Biochemist: Which surface of RusA does this antibody Fv cover?

Structural biologist: A patch of strands, with the helices and loop beside them. Both the structures and the effects on binding are a model's estimates, plausible but never measured.

Biochemist: The target sequence is: MAETITVTVPKALWMSENDRLHWQTKRRKTAALRALGAAEARRQHVPKLQAPVHVMARIKYPTATRADPNNANSTTKPLVDGFTDAGVWDDDDGTRVLGPDHRRAPGKAPKGCHVIEFIITSQAVPF

The starting Fv, numbered sequentially along each chain, is: VH: QVQLQESGPGLVKPSQTLSLTCSFSGFSADDPANWLGWIRQPSGKGLEWLAYIASDDQASYNPSLKSRLTISKDTSKNQVSLKITSVTAADTAVYFCARIESLTGDYWGQGTLVTVSS VL: DIQMTQSTSSLSASVGDRVTITCRASQRISNFLAWYQQKPGKAVKLLIYYANRNQSGVPSRFSGSGSGTDYTLTISSLQQEDFATYFCQQYDESPTTFGQGTKLEIK

Structure prediction before any mutation:
Amino acid sequence: MAETITVTVPKALWMSENDRLHWQTKRRKTAALRALGAAEARRQHVPKLQAPVHVMARIKYPTATRADPNNANSTTKPLVDGFTDAGVWDDDDGTRVLGPDHRRAPGKAPKGCHVIEFIITSQAVPF
Amino acid sequence: QVQLQESGPGLVKPSQTLSLTCSFSGFSADDPANWLGWIRQPSGKGLEWLAYIASDDQASYNPSLKSRLTISKDTSKNQVSLKITSVTAADTAVYFCARIESLTGDYWGQGTLVTVSS
Amino acid sequence: DIQMTQSTSSLSASVGDRVTITCRASQRISNFLAWYQQKPGKAVKLLIYYANRNQSGVPSRFSGSGSGTDYTLTISSLQQEDFATYFCQQYDESPTTFGQGTKLEIK
Repeated sequence: MAETITVTVPKALWMSENDRLHWQTKRRKTAALRALGAAEARRQHVPKLQAPVHVMARIKYPTATRADPNNANSTTKPLVDGFTDAGVWDDDDGTRVLGPDHRRAPGKAPKGCHVIEFIITSQAVPF
Repeated sequence: QVQLQESGPGLVKPSQTLSLTCSFSGFSADDPANWLGWIRQPSGKGLEWLAYIASDDQASYNPSLKSRLTISKDTSKNQVSLKITSVTAADTAVYFCARIESLTGDYWGQGTLVTVSS
Repeated sequence: DIQMTQSTSSLSASVGDRVTITCRASQRISNFLAWYQQKPGKAVKLLIYYANRNQSGVPSRFSGSGSGTDYTLTISSLQQEDFATYFCQQYDESPTTFGQGTKLEIK
């Protein structure tokens, strides 16, 4: 069973693993991204998924320049933590969130943002 | 209770600058999920997206109109504004403001008619 | 720019009918498609986003479907309050663009 959460990340909150940010700046953006992830999951009424889950992040970039999508982890990880805060999955013993794995999406996001599709697949096996 | 209301001049002469203001309530413009945008609809025609402004004040403009558009936001007054320079009759439309969530307008104002006429 | 075409400008139906409104994109749009309802003198209302997700507070009789270039809005049992104009929007590529609208009228 798979669900999708879409998140549009403003330029000011975007972080790459390649960035050299002051720790206070990174802390503030991380907290803001976590709050954004929770708000988007709640607004989109994402149904609760049975953990463990796998998360794929498909990222539409605002420019055609080549970027390694794996460097987006500094942005996508806090967003996924926000999904946990919103209750998209249980975080009891044995619960596991795998990923996010990162892929570049085709097309071009509007200037000043990145558009991320989080494709979330339950790995639980019904009996 | 998310609410948005447009305010505009009603009538503008060609070559002048059109200024629009939208007052909103029921949400924070500082929340990264809450962007603001302007859309217009000429009489009997489709909707045209003009601009949006993100919570961090990054603006995006319709490229066909970009040179004439300025969007700005005053979060202390809960207002978003749009200016269109050098207007012509083609700018006659109903103008809407909207809250933008994930690039869609999830709440809209009722619109304000602006007529460009000599 | 991606053109959005709603081939039917006006559609007549009766309360209780199942109604389908279509929208075609000039290129693939990866399900970044929304549907809106517009009534005279009322604020525009978002119904569907991401092709098939109902916005909060939108009755389950409204549903979206489609992929690639072809998308549909279905109203499973038309109610009196559903007579309105319906628009699609693509938000896959900037600038975001809208269909011209389909007016749903009472028969």

Light-chain Tyr49, in the framework, rests against target Gln44. Is binding tighter or looser after Tyr49 to Asn?

Structural biologist: Much looser, by prediction. No reliable bound arrangement emerges, so there are no new contacts to read. Asn may be too small to replace the ring.

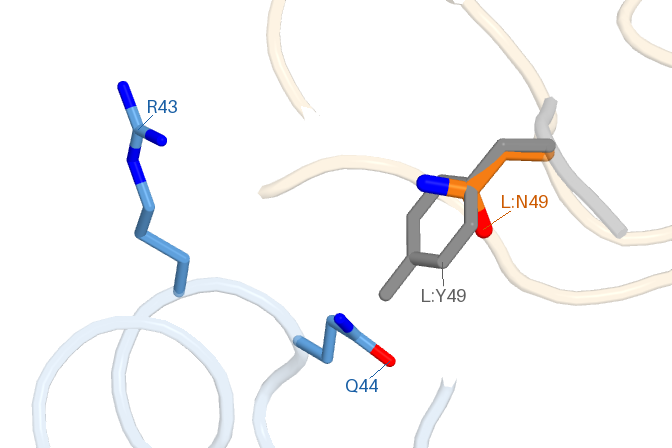
Light-chain Tyr49 to Asn, laid onto the parent's pose, with the old side chain gray, the new one orange, and target Arg43 and Gln44 blue. In every panel, a dashed line is a polar contact in that particular model; only those that persist from model to model count as bonds in the text.

Biochemist: Light-chain Asp92, in CDR-L3, makes a salt bridge and a backbone hydrogen bond with target Lys60. Which way does affinity move with Asp92 to Phe?

Structural biologist: Predicted affinity falls steeply, and again the Fv cannot be placed with confidence. A bulky, oily ring probably suits this polar spot poorly.

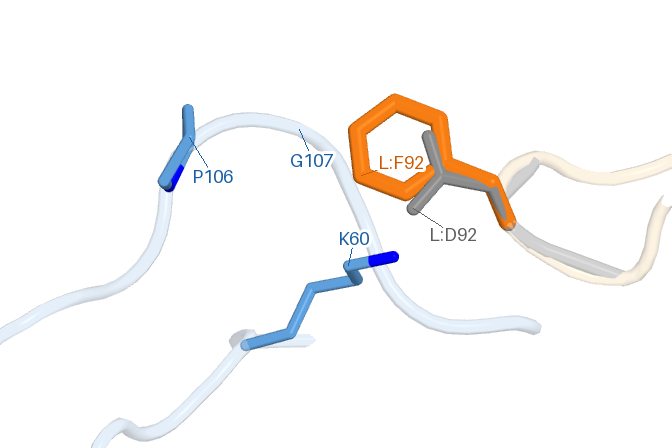
Light-chain Asp92 to Phe, laid onto the parent's pose near target Lys60, Pro106 and Gly107.

Biochemist: Heavy-chain Tyr52, in CDR-H2, has no consistent contact with RusA. Up, down or flat after Tyr52 to Trp?

Structural biologist: Far down in the model, with no dependable complex. Contacts don't explain it, though the larger ring might crowd its neighbours.

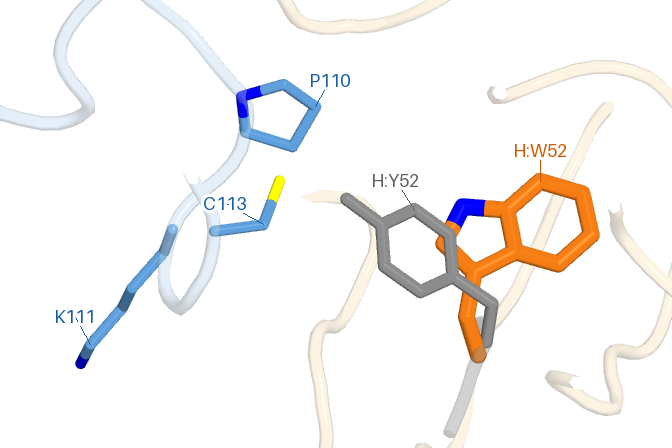
Heavy-chain Tyr52 to Trp, laid onto the parent's pose near target Pro110, Lys111 and Cys113.

Biochemist: Heavy-chain Ala33, in CDR-H1, grazes target Leu36, Glu40 and Arg43. Where does Ala33 to Val land relative to the parent sequence, which is still the start?

Structural biologist: Far above it in predicted binding, so this design becomes the parent sequence. Val brushes target Pro10 and Leu36. Heavy-chain Pro32 gains contact with target Ala12, and heavy-chain Gln58 with target Lys111. Heavy-chain Trp35 trades target Thr8 and Pro10 for Gly112, while heavy-chain Asp56 loses its hydrogen bond to the target's Ala12 backbone. Since Val touches so little, it may work by reseating the loop.

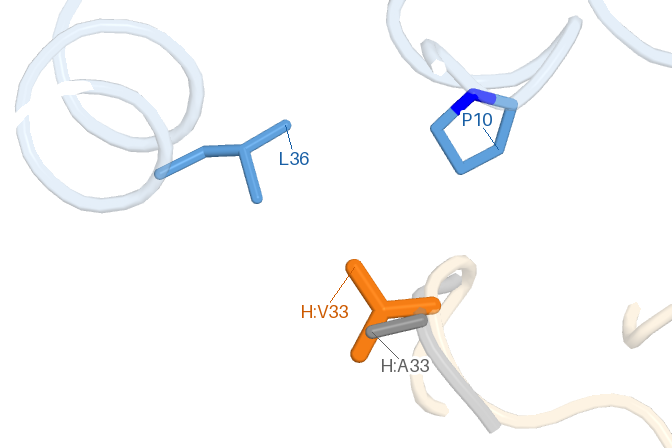
Heavy-chain Ala33 to Val near target Pro10 and Leu36, with the old binder laid onto the new pose.

Biochemist: Heavy-chain Gln58, in CDR-H2, now lies against target Lys111 and hydrogen-bonds to the backbone of target Gly112. Tighter or looser after Gln58 to Asp?

Structural biologist: Tighter, the model says, and the edit is kept. Asp forms salt bridges with target Lys11 and Lys111, and the backbone of heavy-chain Ala59 gains a hydrogen bond to the latter. The charges match, but the benefit could equally come from a shorter side chain letting the backbone approach.

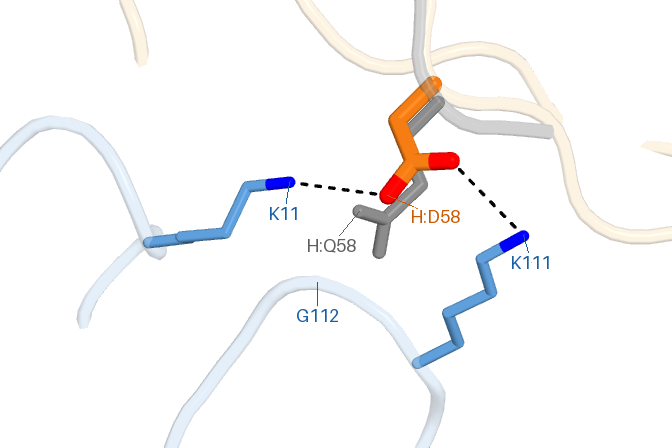
Heavy-chain Gln58 to Asp, with target Lys11, Lys111 and Gly112.

Biochemist: Heavy-chain Pro32, in CDR-H1, nestles against target Pro10, Ala12 and Leu13. Where does affinity go with Pro32 to Leu?

Structural biologist: Sharply downward, as computed. Leu touches the same residues, but the heavy-chain Ala59 bond to target Lys111 disappears. Proline's rigidity may be what keeps this region seated.

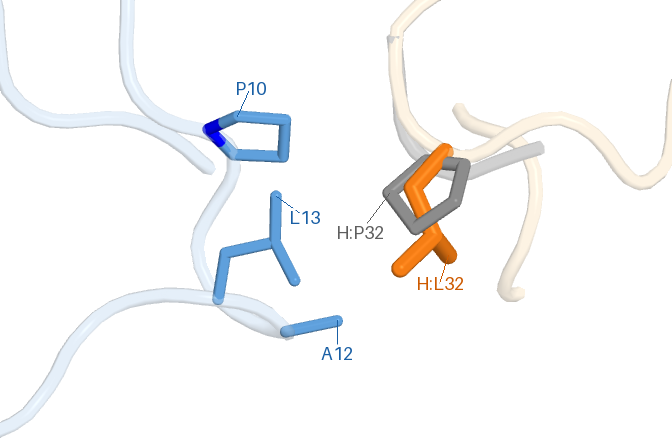
Heavy-chain Pro32 to Leu, with target Pro10, Ala12 and Leu13.

Biochemist: Light-chain Tyr49 now leans on target Arg43 and Gln44 and hydrogen-bonds to that arginine's backbone. Up, down or flat after Tyr49 to Gln?

Structural biologist: Predicted binding is far down. Gln hydrogen-bonds to target Arg43, as does heavy-chain Ser102, but nearby rings shift. Light-chain Tyr50 gains target Gln44 while losing Thr4 and its bond to Glu117, and light-chain Phe32 swaps target Glu117 for Thr6. With both amides faring badly, the ring seems to position its neighbours.

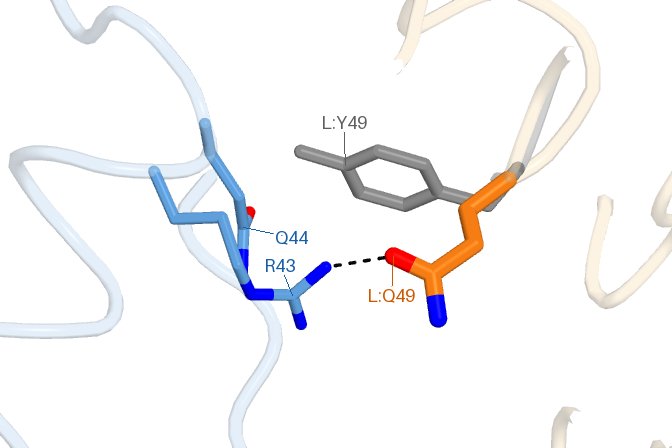
Light-chain Tyr49 to Gln, with target Arg43 and Gln44.

Biochemist: Light-chain Tyr50, in CDR-L2, covers target Thr4, Thr6 and Glu117, hydrogen-bonding to the glutamate. How does Tyr50 to Ala compare with the parent sequence?

Structural biologist: It is predicted to land far below, without a trustworthy pose. A methyl group presumably cannot span those strands, and it offers no hydrogen bond.

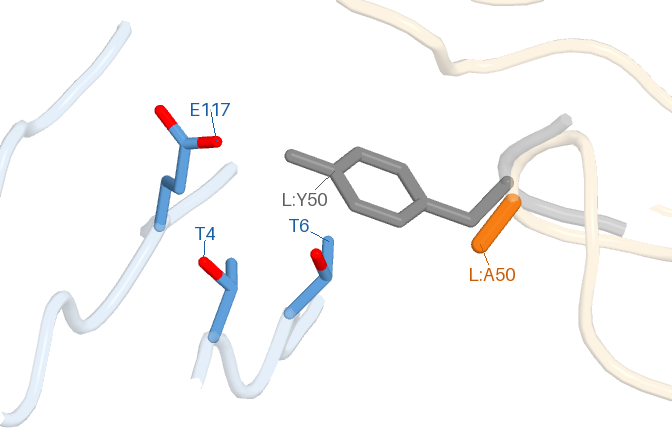
Light-chain Tyr50 to Ala, with target Thr4, Thr6 and Glu117.

Biochemist: From those same contacts, tighter or looser after light-chain Tyr50 to Ile?

Structural biologist: Much looser in the model. Ile touches target Thr6 and Gln44 but misses Thr4 and Glu117. Light-chain Phe32 again moves from target Glu117 to Thr6, and light-chain Arg53 loses its bond to target Gln44. Hydrophobic bulk apparently cannot replace a flat ring tipped with a hydroxyl.

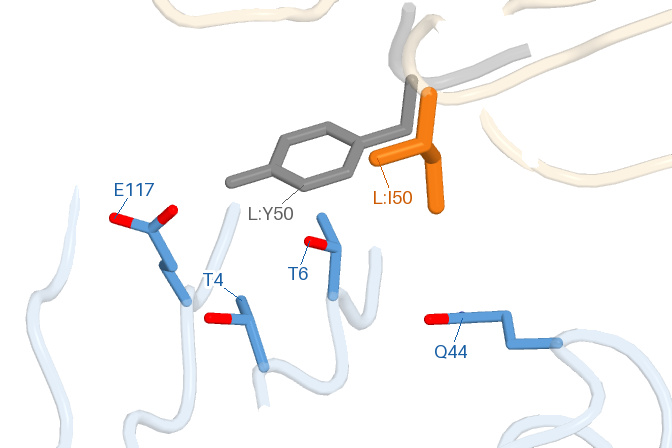
Light-chain Tyr50 to Ile, with target Thr4, Thr6, Gln44 and Glu117.

Biochemist: Heavy-chain Ser102, in CDR-H3, only skims target Thr8, Glu40 and Arg43. Which direction does affinity take with Ser102 to Tyr?

Structural biologist: Steeply downward, by prediction. Yet Tyr presses against all of those and target Leu36, and hydrogen-bonds to target Glu40, which is no longer close to the like charge of heavy-chain Glu101. These contacts don't explain the loss; perhaps the ring fits only with strain.

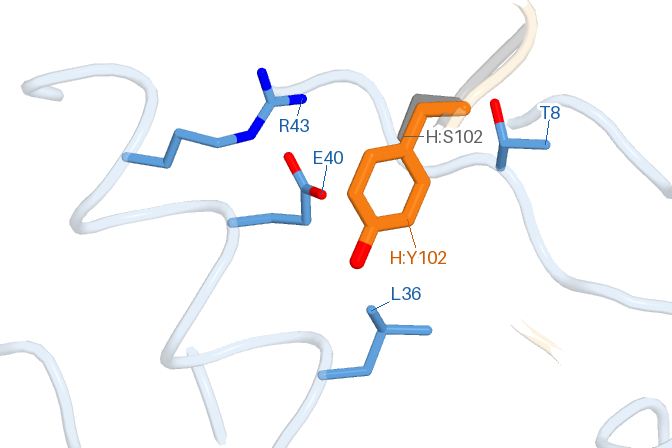
Heavy-chain Ser102 to Tyr, with target Thr8, Leu36, Glu40 and Arg43.

Biochemist: Next door, heavy-chain Glu101 forms a salt bridge with target Arg43 and sits near target Glu40. Up, down or flat after Glu101 to Tyr?

Structural biologist: Computed binding is up, and the edit joins the parent sequence. Tyr lies against both residues and hydrogen-bonds to Glu40, while heavy-chain Ser102 gains a bond to target Thr8. Replacing repulsion between acids with a hydrogen bond and packing probably outweighs the lost salt bridge.

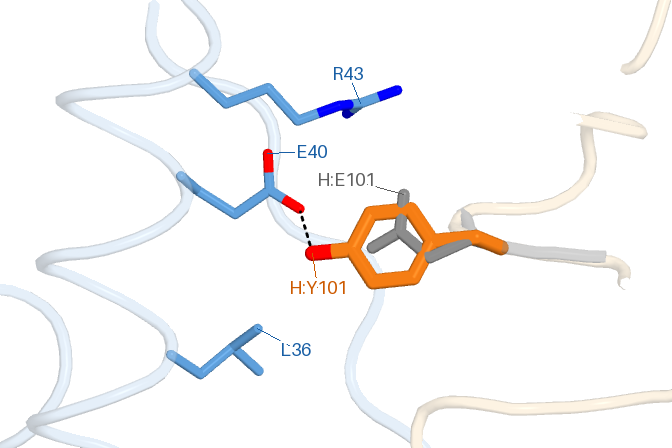
Heavy-chain Glu101 to Tyr, with target Leu36, Glu40 and Arg43.

Biochemist: Light-chain Arg53, in CDR-L2, hydrogen-bonds to the target's Thr4 backbone and Gln44. Where does the Arg53 to Lys design land?

Structural biologist: On par in the prediction, so Arg stays. Lys keeps both bonds and also rests on target Gln44, suggesting that either long, positive side chain serves.

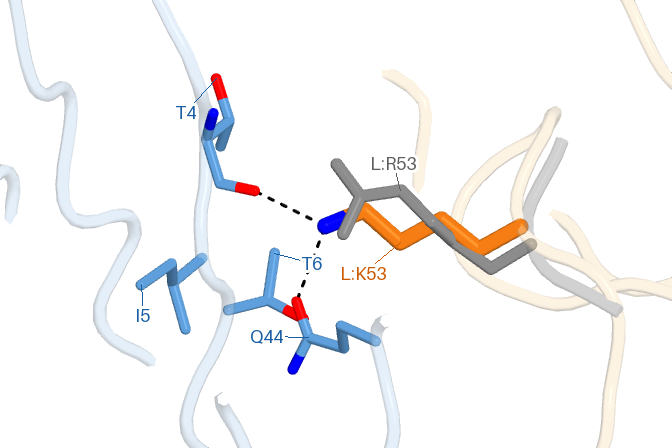
Light-chain Arg53 to Lys, with target Thr4, Ile5, Thr6 and Gln44.

Biochemist: Light-chain Asp92 still has its salt bridge and backbone bond to target Lys60. Tighter or looser after Asp92 to Asn?

Structural biologist: Neither, really, as modelled, and Asp remains. Asn keeps the backbone bond and replaces the salt bridge with a hydrogen bond. Set beside Phe, this suggests that size and polarity matter more than charge.

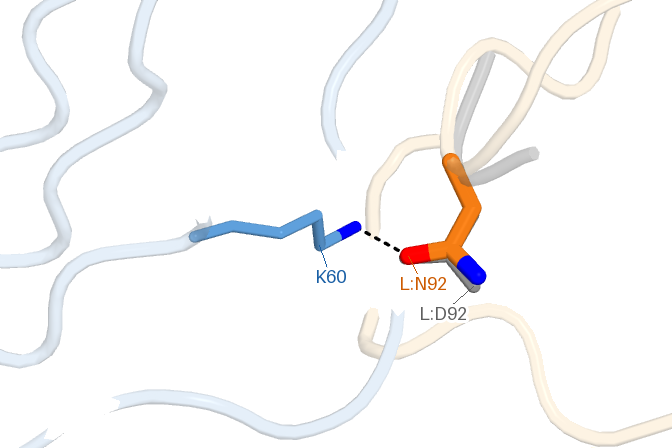
Light-chain Asp92 to Asn, with target Lys60.

Biochemist: Heavy-chain Asp58 pairs with target Lys11 and Lys111. Which way does affinity move with Asp58 to Ser?

Structural biologist: Predicted affinity stays about level, so the parent sequence is unchanged. Ser makes no lasting target contact, so the salt bridges look dispensable. The earlier gain may owe more to removing the longer Gln.

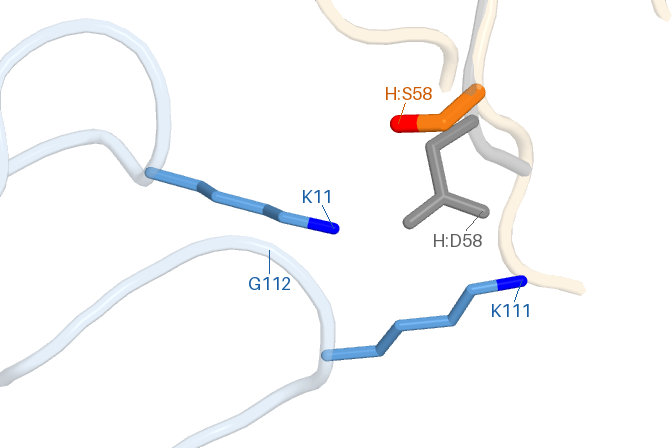
Heavy-chain Asp58 to Ser, with target Lys11, Lys111 and Gly112.

Biochemist: Which design is best overall?

Structural biologist: The one with heavy-chain Ala33 to Val, Gln58 to Asp and Glu101 to Tyr. It is predicted to bind far better than the start, with a confidently modelled interface. Its sequence is: VH: QVQLQESGPGLVKPSQTLSLTCSFSGFSADDPVNWLGWIRQPSGKGLEWLAYIASDDDASYNPSLKSRLTISKDTSKNQVSLKITSVTAADTAVYFCARIYSLTGDYWGQGTLVTVSS VL: DIQMTQSTSSLSASVGDRVTITCRASQRISNFLAWYQQKPGKAVKLLIYYANRNQSGVPSRFSGSGSGTDYTLTISSLQQEDFATYFCQQYDESPTTFGQGTKLEIK

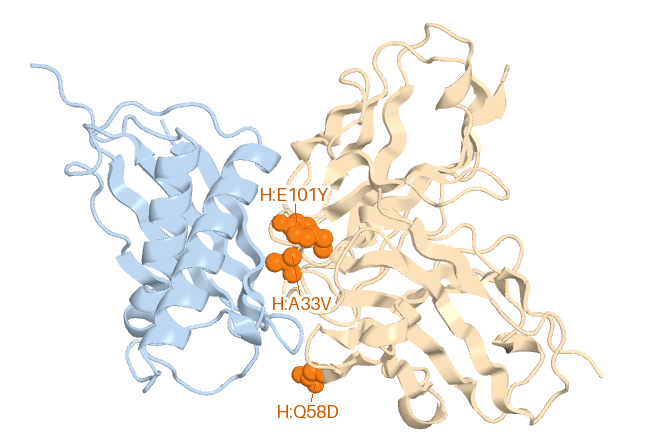
The whole final complex, with RusA pale blue, the Fv pale orange and the side chains that differ from the start as orange spheres.

Biochemist: So what does RusA want from a binder?

Structural biologist: On the light chain, the predictions favor Tyr49 against target Arg43 and Gln44, and Tyr50 across the strands at target Thr4, Thr6 and Glu117. Light-chain position 53 accepts Arg or Lys, and 92 a small polar residue facing target Lys60. On the heavy chain, they favor Pro32 and Val33 by the hydrophobic patch around target Pro10 and Leu36, a short polar residue at 58, and Tyr101 rather than an acid beside target Glu40. They disfavor removing those light-chain rings, putting Leu at heavy-chain 32, or adding aromatic bulk at light-chain 92 or heavy-chain 52 and 102.